The target was the DNA-directed RNA polymerase subunit omega from Aerococcus.

Target sequence: MIIYPSIDRLLEKVNSKYSLCSVSAKRAHDLQVNRNPMLNEYRSPKYVGQALEEITSNDLVIDPESLR

Starting nanobody, numbered sequentially along the chain: QVQLQESGGGLVQAGGSLRLSCAASGNTDSIKLTGWYRQAPGKERELVASIRSNGSIIYADSVKGRFTISRDNAKNTVYLQMNSLKPEDTAVYYCAALTNLKLLDDPDGLLYRLYWGQGTQVTVSS

Co-folded model of the target and the binder:
Amino acid sequence: MIIYPSIDRLLEKVNSKYSLCSVSAKRAHDLQVNRNPMLNEYRSPKYVGQALEEITSNDLVIDPESLR
Amino acid sequence: QVQLQESGGGLVQAGGSLRLSCAASGNTDSIKLTGWYRQAPGKERELVASIRSNGSIIYADSVKGRFTISRDNAKNTVYLQMNSLKPEDTAVYYCAALTNLKLLDDPDGLLYRLYWGQGTQVTVSS
Repeated sequence: MIIYPSIDRLLEKVNSKYSLCSVSAKRAHDLQVNRNPMLNEYRSPKYVGQALEEITSNDLVIDPESLR
Repeated sequence: QVQLQESGGGLVQAGGSLRLSCAASGNTDSIKLTGWYRQAPGKERELVASIRSNGSIIYADSVKGRFTISRDNAKNTVYLQMNSLKPEDTAVYYCAALTNLKLLDDPDGLLYRLYWGQGTQVTVSS
């Protein structure tokens, strides 16, 4: 997977309605309940850390049209 | 899970035409937006054209009037018709799809998963 957004660009995407904490918490719960990882392997053993990895890999995103 | 496969790339002379295809498989009902992006050597990946599930279409200014995006829902395939090609259009073209996660604690439906294809090379010779 090619990763283009830096952490700064991820913060720009999230800044309008969600914090990184809110996004990662929502996705961590989804990972726990639905067992639907976006990556083949994770460095973090914790779901919140895994959600952050999915954001930095640009697999988990906020709809750009919703960010105005 | 969604898988995307691009095809239709190749070498073409300036002024020529190509049609790219992006076939989607898997949970395709969840796709809200499909788009074509391109990346030339040494440049950032840029949006070329996108089509939403509601039919709304966006084009980059550099391709407007020359490129046309369309969708065949029966085949789960999105096309990019590229006419009047220029050497500046040379790039790897990627198909991308955004799928809504539909999380219980995201009732506005603002969180998406982004899928990418492997890319197809388009080379326009002078």

All structures were computed, as was every judgment that a mutation strengthened, weakened or preserved binding; none was measured.

The first trial made R113Y in the binder's CDR3, where the arginine packed against target M38. The variant's predicted engagement with the target faded, and the starting design remained the template, the design on which further mutations were made. No reliable pose emerged, but a rigid ring may lie against methionine less readily than arginine's flexible chain.

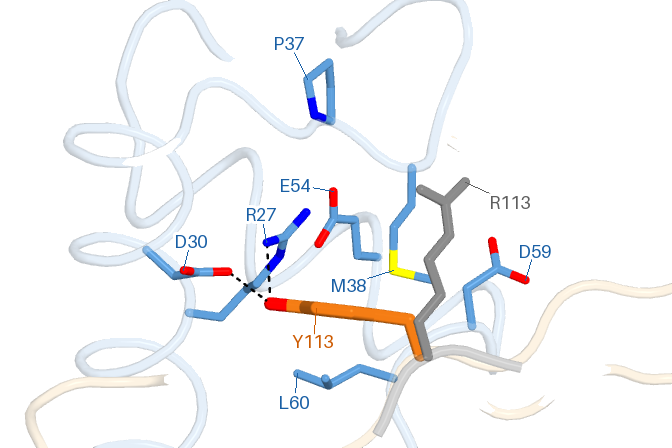
R113Y near target P37, M38 and D59, with the old side chain in gray, the new one in orange and target residues in blue. Throughout, dashed lines are the polar contacts of just the one model drawn; some don't hold up in repeat predictions, and the text doesn't count them.

L111K replaced a CDR3 leucine that rested on target V23 and K26. With it introduced, predicted affinity fell. The lysine could not be placed with confidence; it plausibly brought a positive charge into a nonpolar contact, beside a target lysine.

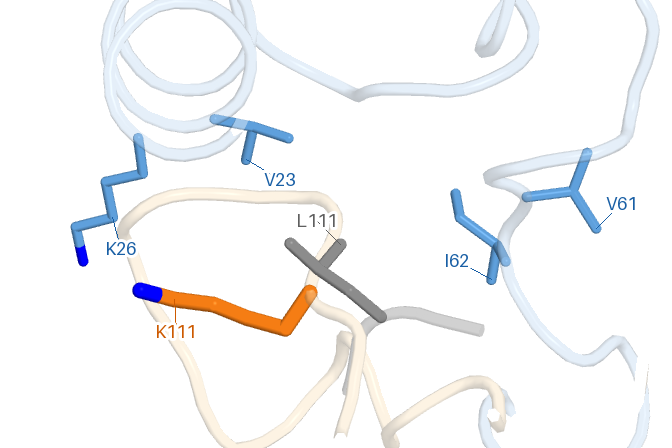
L111K with target V23, K26, V61 and I62.

L103I altered a CDR3 leucine lying against the helical target residues K26 and D30. Against the template, it likely tied on binding and was not kept. Its pose was uncertain, although the tie suggested that either hydrophobic isomer could serve here.

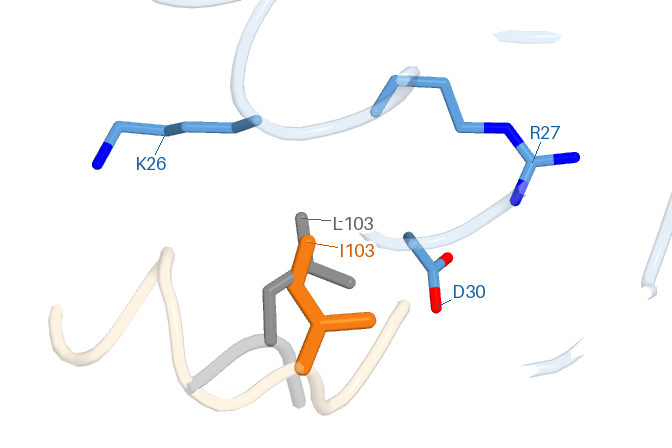
L103I with target K26, R27 and D30.

R52L+L111Q changed both the CDR2 arginine that formed salt bridges with target D63 and E65 and the leucine on target V23 and K26. This binder was predicted to engage the target less tightly than the template did. It gave no dependable pose. Losing the charge pairing or making position 111 polar could each have been responsible.

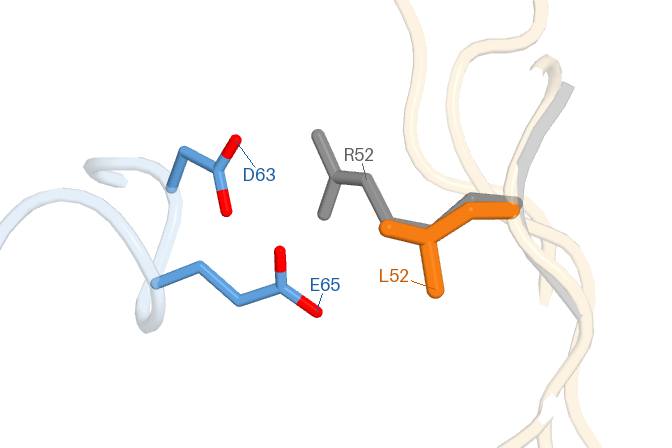
R52L with target D63 and E65, the variant overlaid on the template's pose.

N100R changed a CDR3 asparagine that had no stable contact with the target. The variant's engagement likely remained steady, and the template was retained. The arginine found no lasting partner either, which probably left its charge with little to contribute.

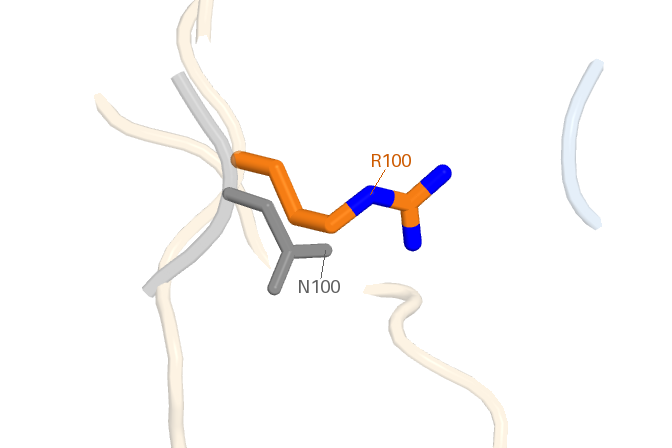
N100R, with no target residue near enough to be drawn.

R113A shortened the binder side chain lying on target M38. With alanine introduced, computed affinity fell. The complex was not confidently modelled, but a methyl group would be expected to cover much less of the methionine than arginine did.

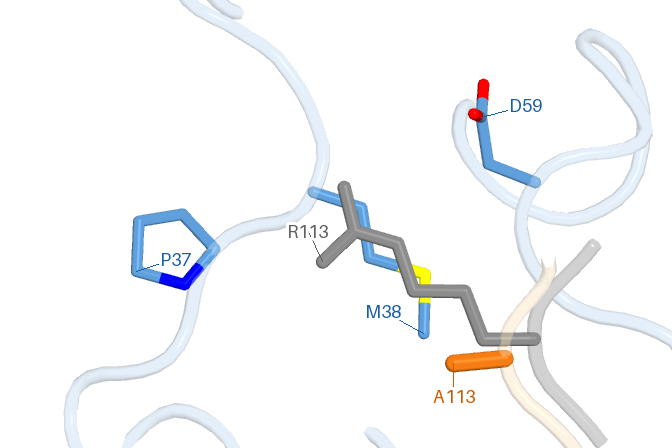
R113A with target P37, M38 and D59.

L104P replaced a CDR3 leucine that made no persistent target contact. Against the template, it likely won on binding and became the new template. The proline also stayed clear of the target, so contacts did not explain the gain. Its ring restricts the backbone and may have favored the loop's bound shape.

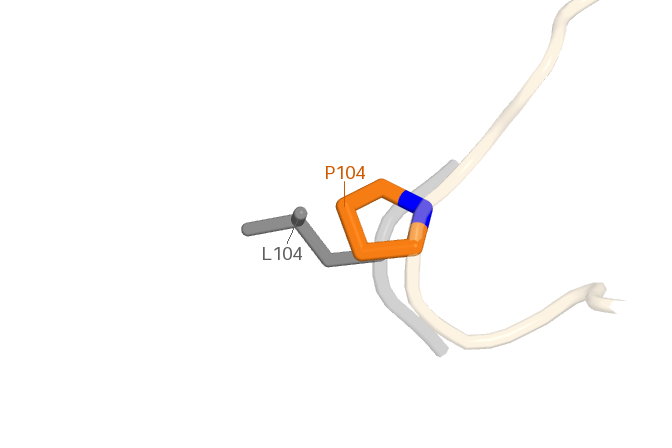
L104P, with no target residue within drawing range.

D106W+D108N altered two CDR3 aspartates, the first hydrogen-bonded to target Y18 and the second only grazing target K17 and Y18. The binder bearing both was predicted to engage the target less tightly than the template did. Its placement was unresolved. The lost aspartate hydrogen bond, tryptophan's bulk and the removal of two negative charges near a lysine were all possible causes.

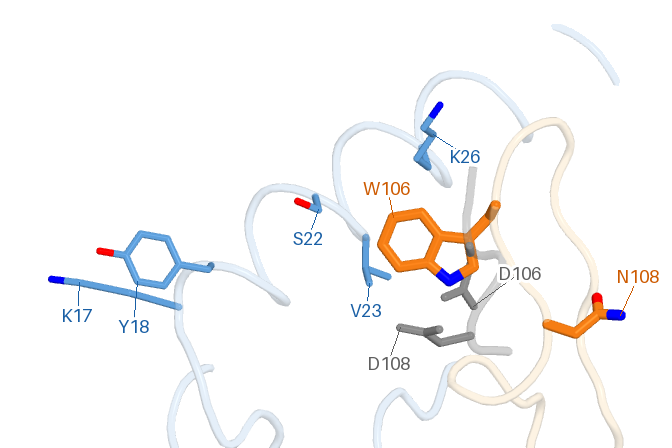
D106W+D108N with target K17, Y18, S22, V23 and K26.

L114N changed a CDR3 leucine that, in the current template, packed on target Y4 and shared a backbone hydrogen bond with target D59. The variant's engagement likely intensified, and it was carried forward. The asparagine kept that bond, packed against D59 and added a hydrogen bond to the backbone of target N58, suggesting that a small amide suited this polar loop.

The pose also shifted. Binder L98 reached target P64, while framework W116 packed on target N58 and hydrogen-bonded to D59. Binder R52 lost its salt bridge to target D63 and its packing on E65, and binder L110 left target Y18. The predicted gain may therefore have reflected the whole rearrangement.

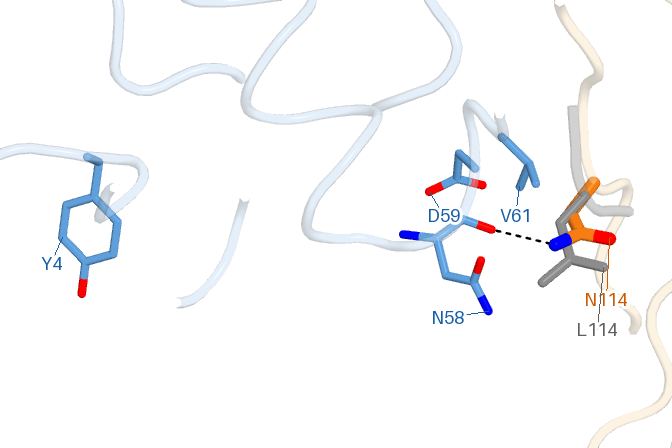
L114N with target Y4, N58, D59 and V61.

L111I substituted an isomer for the binder leucine on target V23 and K26. With it introduced, modelled affinity fell. The isoleucine touched the same two residues, but binder L98 lost its contact with target P64. Branching closer to the backbone may have disturbed how CDR3 sat, implying that shape mattered as well as hydrophobicity.

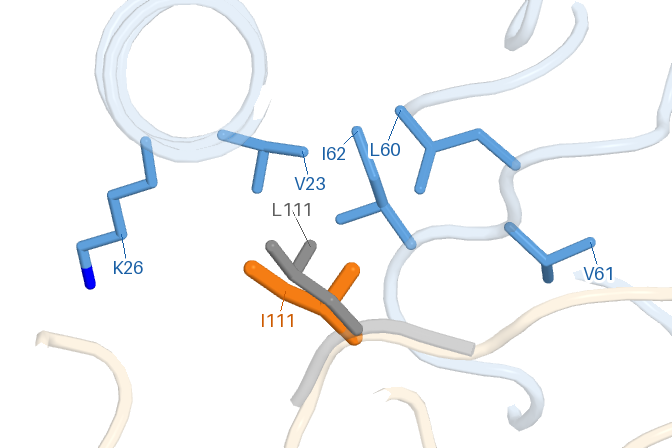
L111I with target V23, K26, L60, V61 and I62.

K32A+D105E changed a CDR1 lysine that formed a salt bridge with target E65, and a CDR3 aspartate that packed on target K26 and hydrogen-bonded to it through the backbone. Against the template, the pair likely won on binding by a large margin and was adopted. Binder A32 packed on target L67, as did binder R52 and Y112, while binder I58 met target S66. Binder E105 preserved the K26 contacts and added a hydrogen bond to target H29. Alanine may have made room for the target's C-terminal end, and glutamate's extra methylene may have brought the histidine within reach, but neither mutation was tested alone.

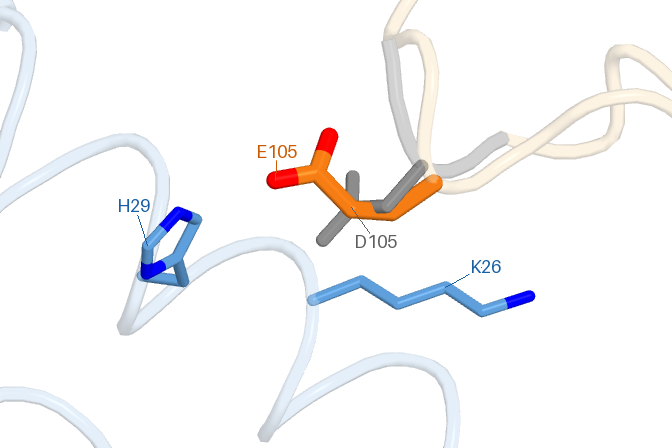
D105E with target K26 and H29.

L101N replaced the CDR3 leucine that packed on target M38. This binder was predicted to engage the target far less tightly than the template did. No trustworthy pose was obtained. Asparagine is close to leucine in size, so the loss suggested that the methionine needed a nonpolar partner at this position.

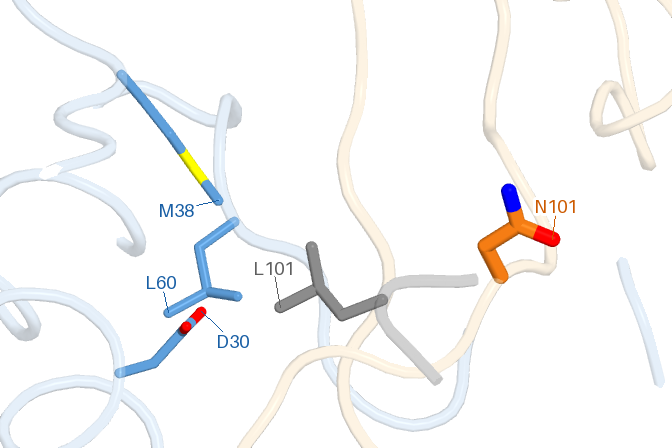
L101N with target D30, M38 and L60, the variant overlaid on the template's pose.

I58N+R113Y altered the CDR2 isoleucine on target S66 and the arginine on target M38. The variant's engagement likely faded sharply. Its binding mode remained undetermined. R113Y had been unfavorable alone on the starting design and probably contributed again, leaving the effect of I58N unknown.

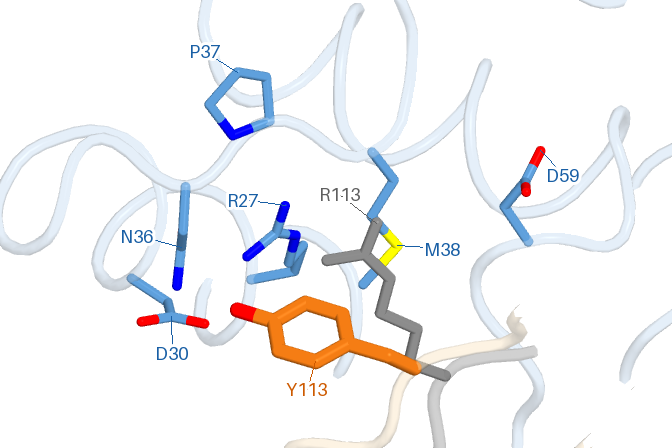
R113Y with target R27, D30, P37, M38 and D59, the variant superposed on the template's pose.

L98G removed a CDR3 side chain that contacted target V61, P64 and L67. With glycine introduced, predicted affinity fell. The glycine made no stable contact, and the pose moved, separating binder A32, L33 and R52 from target L67. Binder R52 returned to target D63 and E65, and binder Y37 met target N58, but these contacts apparently did not compensate. The leucine thus seemed to support the hydrophobic cluster around L67.

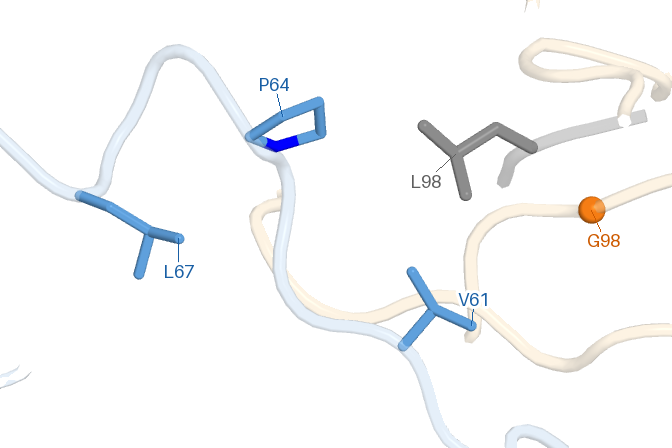
L98G with target V61, P64 and L67.

L111N changed the binder leucine that now lay against target V23 and I62. Against the template, it likely lost heavily on binding. The variant could not be positioned reliably, but an amide would probably be poorly accommodated between two hydrocarbon side chains that offer it no hydrogen bonds.

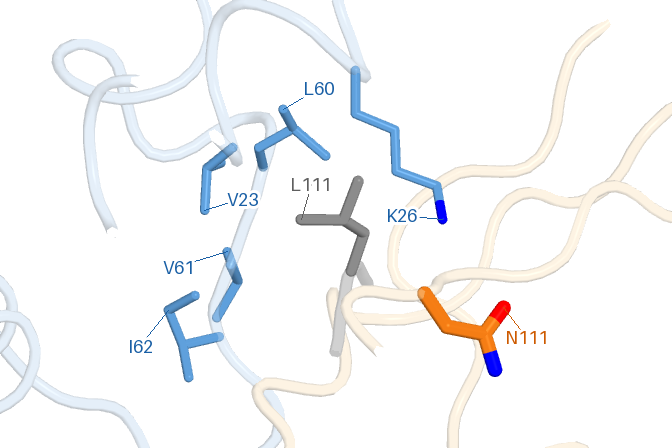
L111N with target V23, K26, L60, V61 and I62.

R113L placed leucine where the binder's arginine rested on target M38. The resulting binder was predicted to engage the target much less tightly than the template did, and its pose was not established. With tyrosine, alanine and leucine all unfavorable, nonpolar surface alone appeared insufficient. Arginine's length or charge may have mattered, although its packing contact did not reveal which.

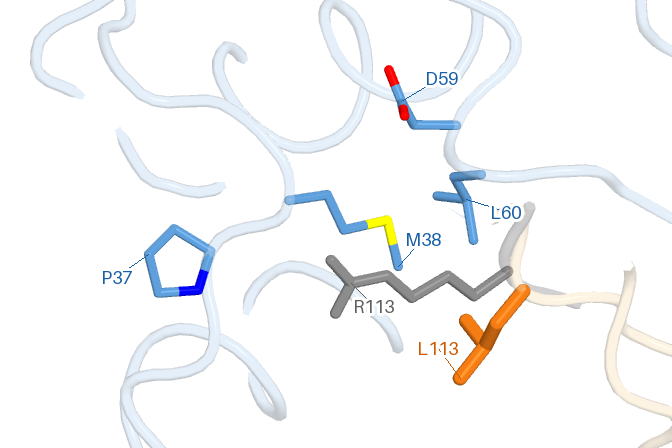
R113L with target P37, M38, D59 and L60, the variant overlaid on the template's pose.

L111F put an aromatic ring in place of the binder leucine on target V23 and I62. The variant's predicted engagement faded steeply. The phenylalanine touched both residues and target K26, but the pose shifted, and binder A32, L33 and R52 all lost target L67. The larger ring appeared to fit only at the expense of packing elsewhere.

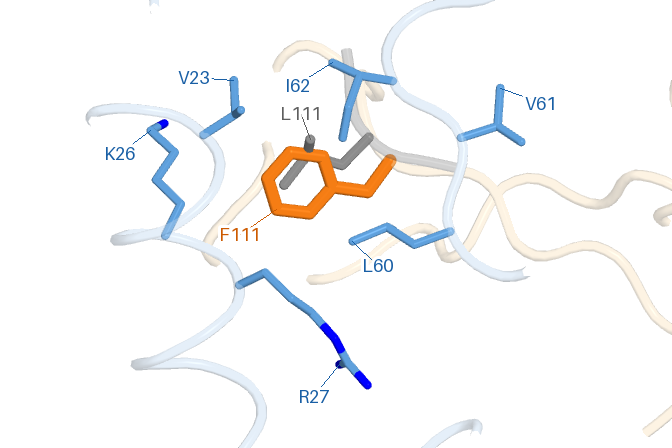
L111F with target V23, K26, R27, L60, V61 and I62.

L103F+L111G changed two CDR3 leucines, the first on target D30 and the second on target V23 and I62. With both introduced, computed affinity fell greatly. No credible pose resulted. Removing the side chain at 111 was a plausible cause, given that position's sensitivity, but the effect of L103F could not be separated.

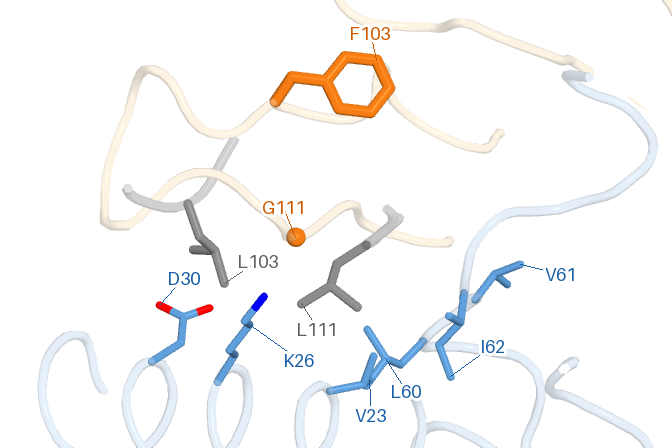
L103F+L111G with target V23, K26, D30 and I62, the variant superposed on the template's pose.

R52G+L101S altered the binder arginine that now packed on target L67 and hydrogen-bonded to the backbone of L67 and R68, together with the leucine on target M38. Against the template, the pair likely lost on binding by a wide margin. The modelled arrangement was unreliable. Glycine could not supply arginine's side-chain bonds, and serine, like asparagine earlier, made position 101 polar, so either could have contributed.

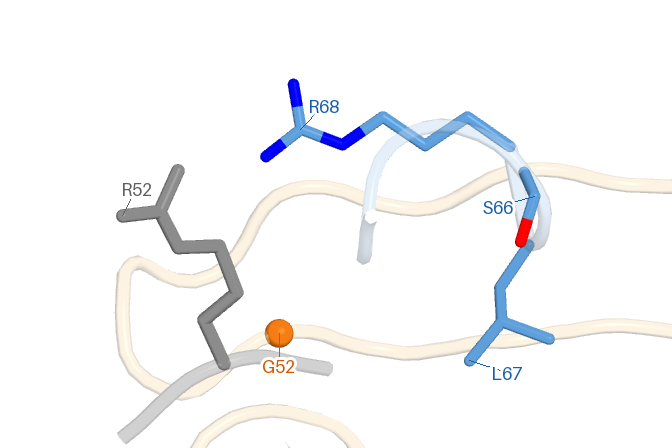
R52G with target S66, L67 and R68.

The best design overall carried K32A+L104P+D105E+L114N. It had a confidently modelled interface and was predicted to bind far better than the starting nanobody.

Final sequence: QVQLQESGGGLVQAGGSLRLSCAASGNTDSIALTGWYRQAPGKERELVASIRSNGSIIYADSVKGRFTISRDNAKNTVYLQMNSLKPEDTAVYYCAALTNLKLPEDPDGLLYRNYWGQGTQVTVSS

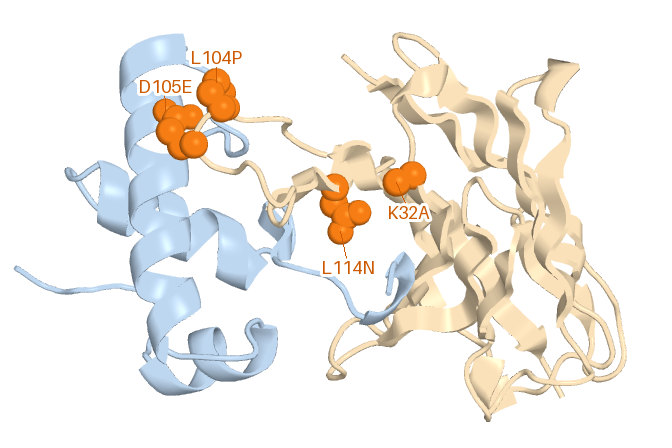
The final complex, with the target in pale blue, the binder in pale orange and the side chains that differ from the start as orange spheres.

For this target, the predictions favored a CDR3 that ran along target D59, V61 and D63, making backbone hydrogen bonds through binder N114, Y112 and L110, respectively. Leucine was preferred at three binder positions: 111 against target V23 and I62, 101 against target M38, and 98 against target V61, P64 and L67. Arginine was preferred at 113, also beside M38. Binder A32, L33, R52, I58 and Y112 completed the packing around target S66 and L67.

Polar side chains were favored where they found partners, as asparagine at binder 114 did with the backbone of target N58. Glutamate at binder 105, which reached target H29, was favored in combination with alanine at 32. Proline was preferred at 104 without touching the target, while arginine at 100 and isoleucine at 103 were neutral. The predictions argued against polar, charged, β-branched or aromatic replacements at binder 111, a polar residue at 101, glycine at 98, replacement of R113, and changes that pulled the binder away from target L67.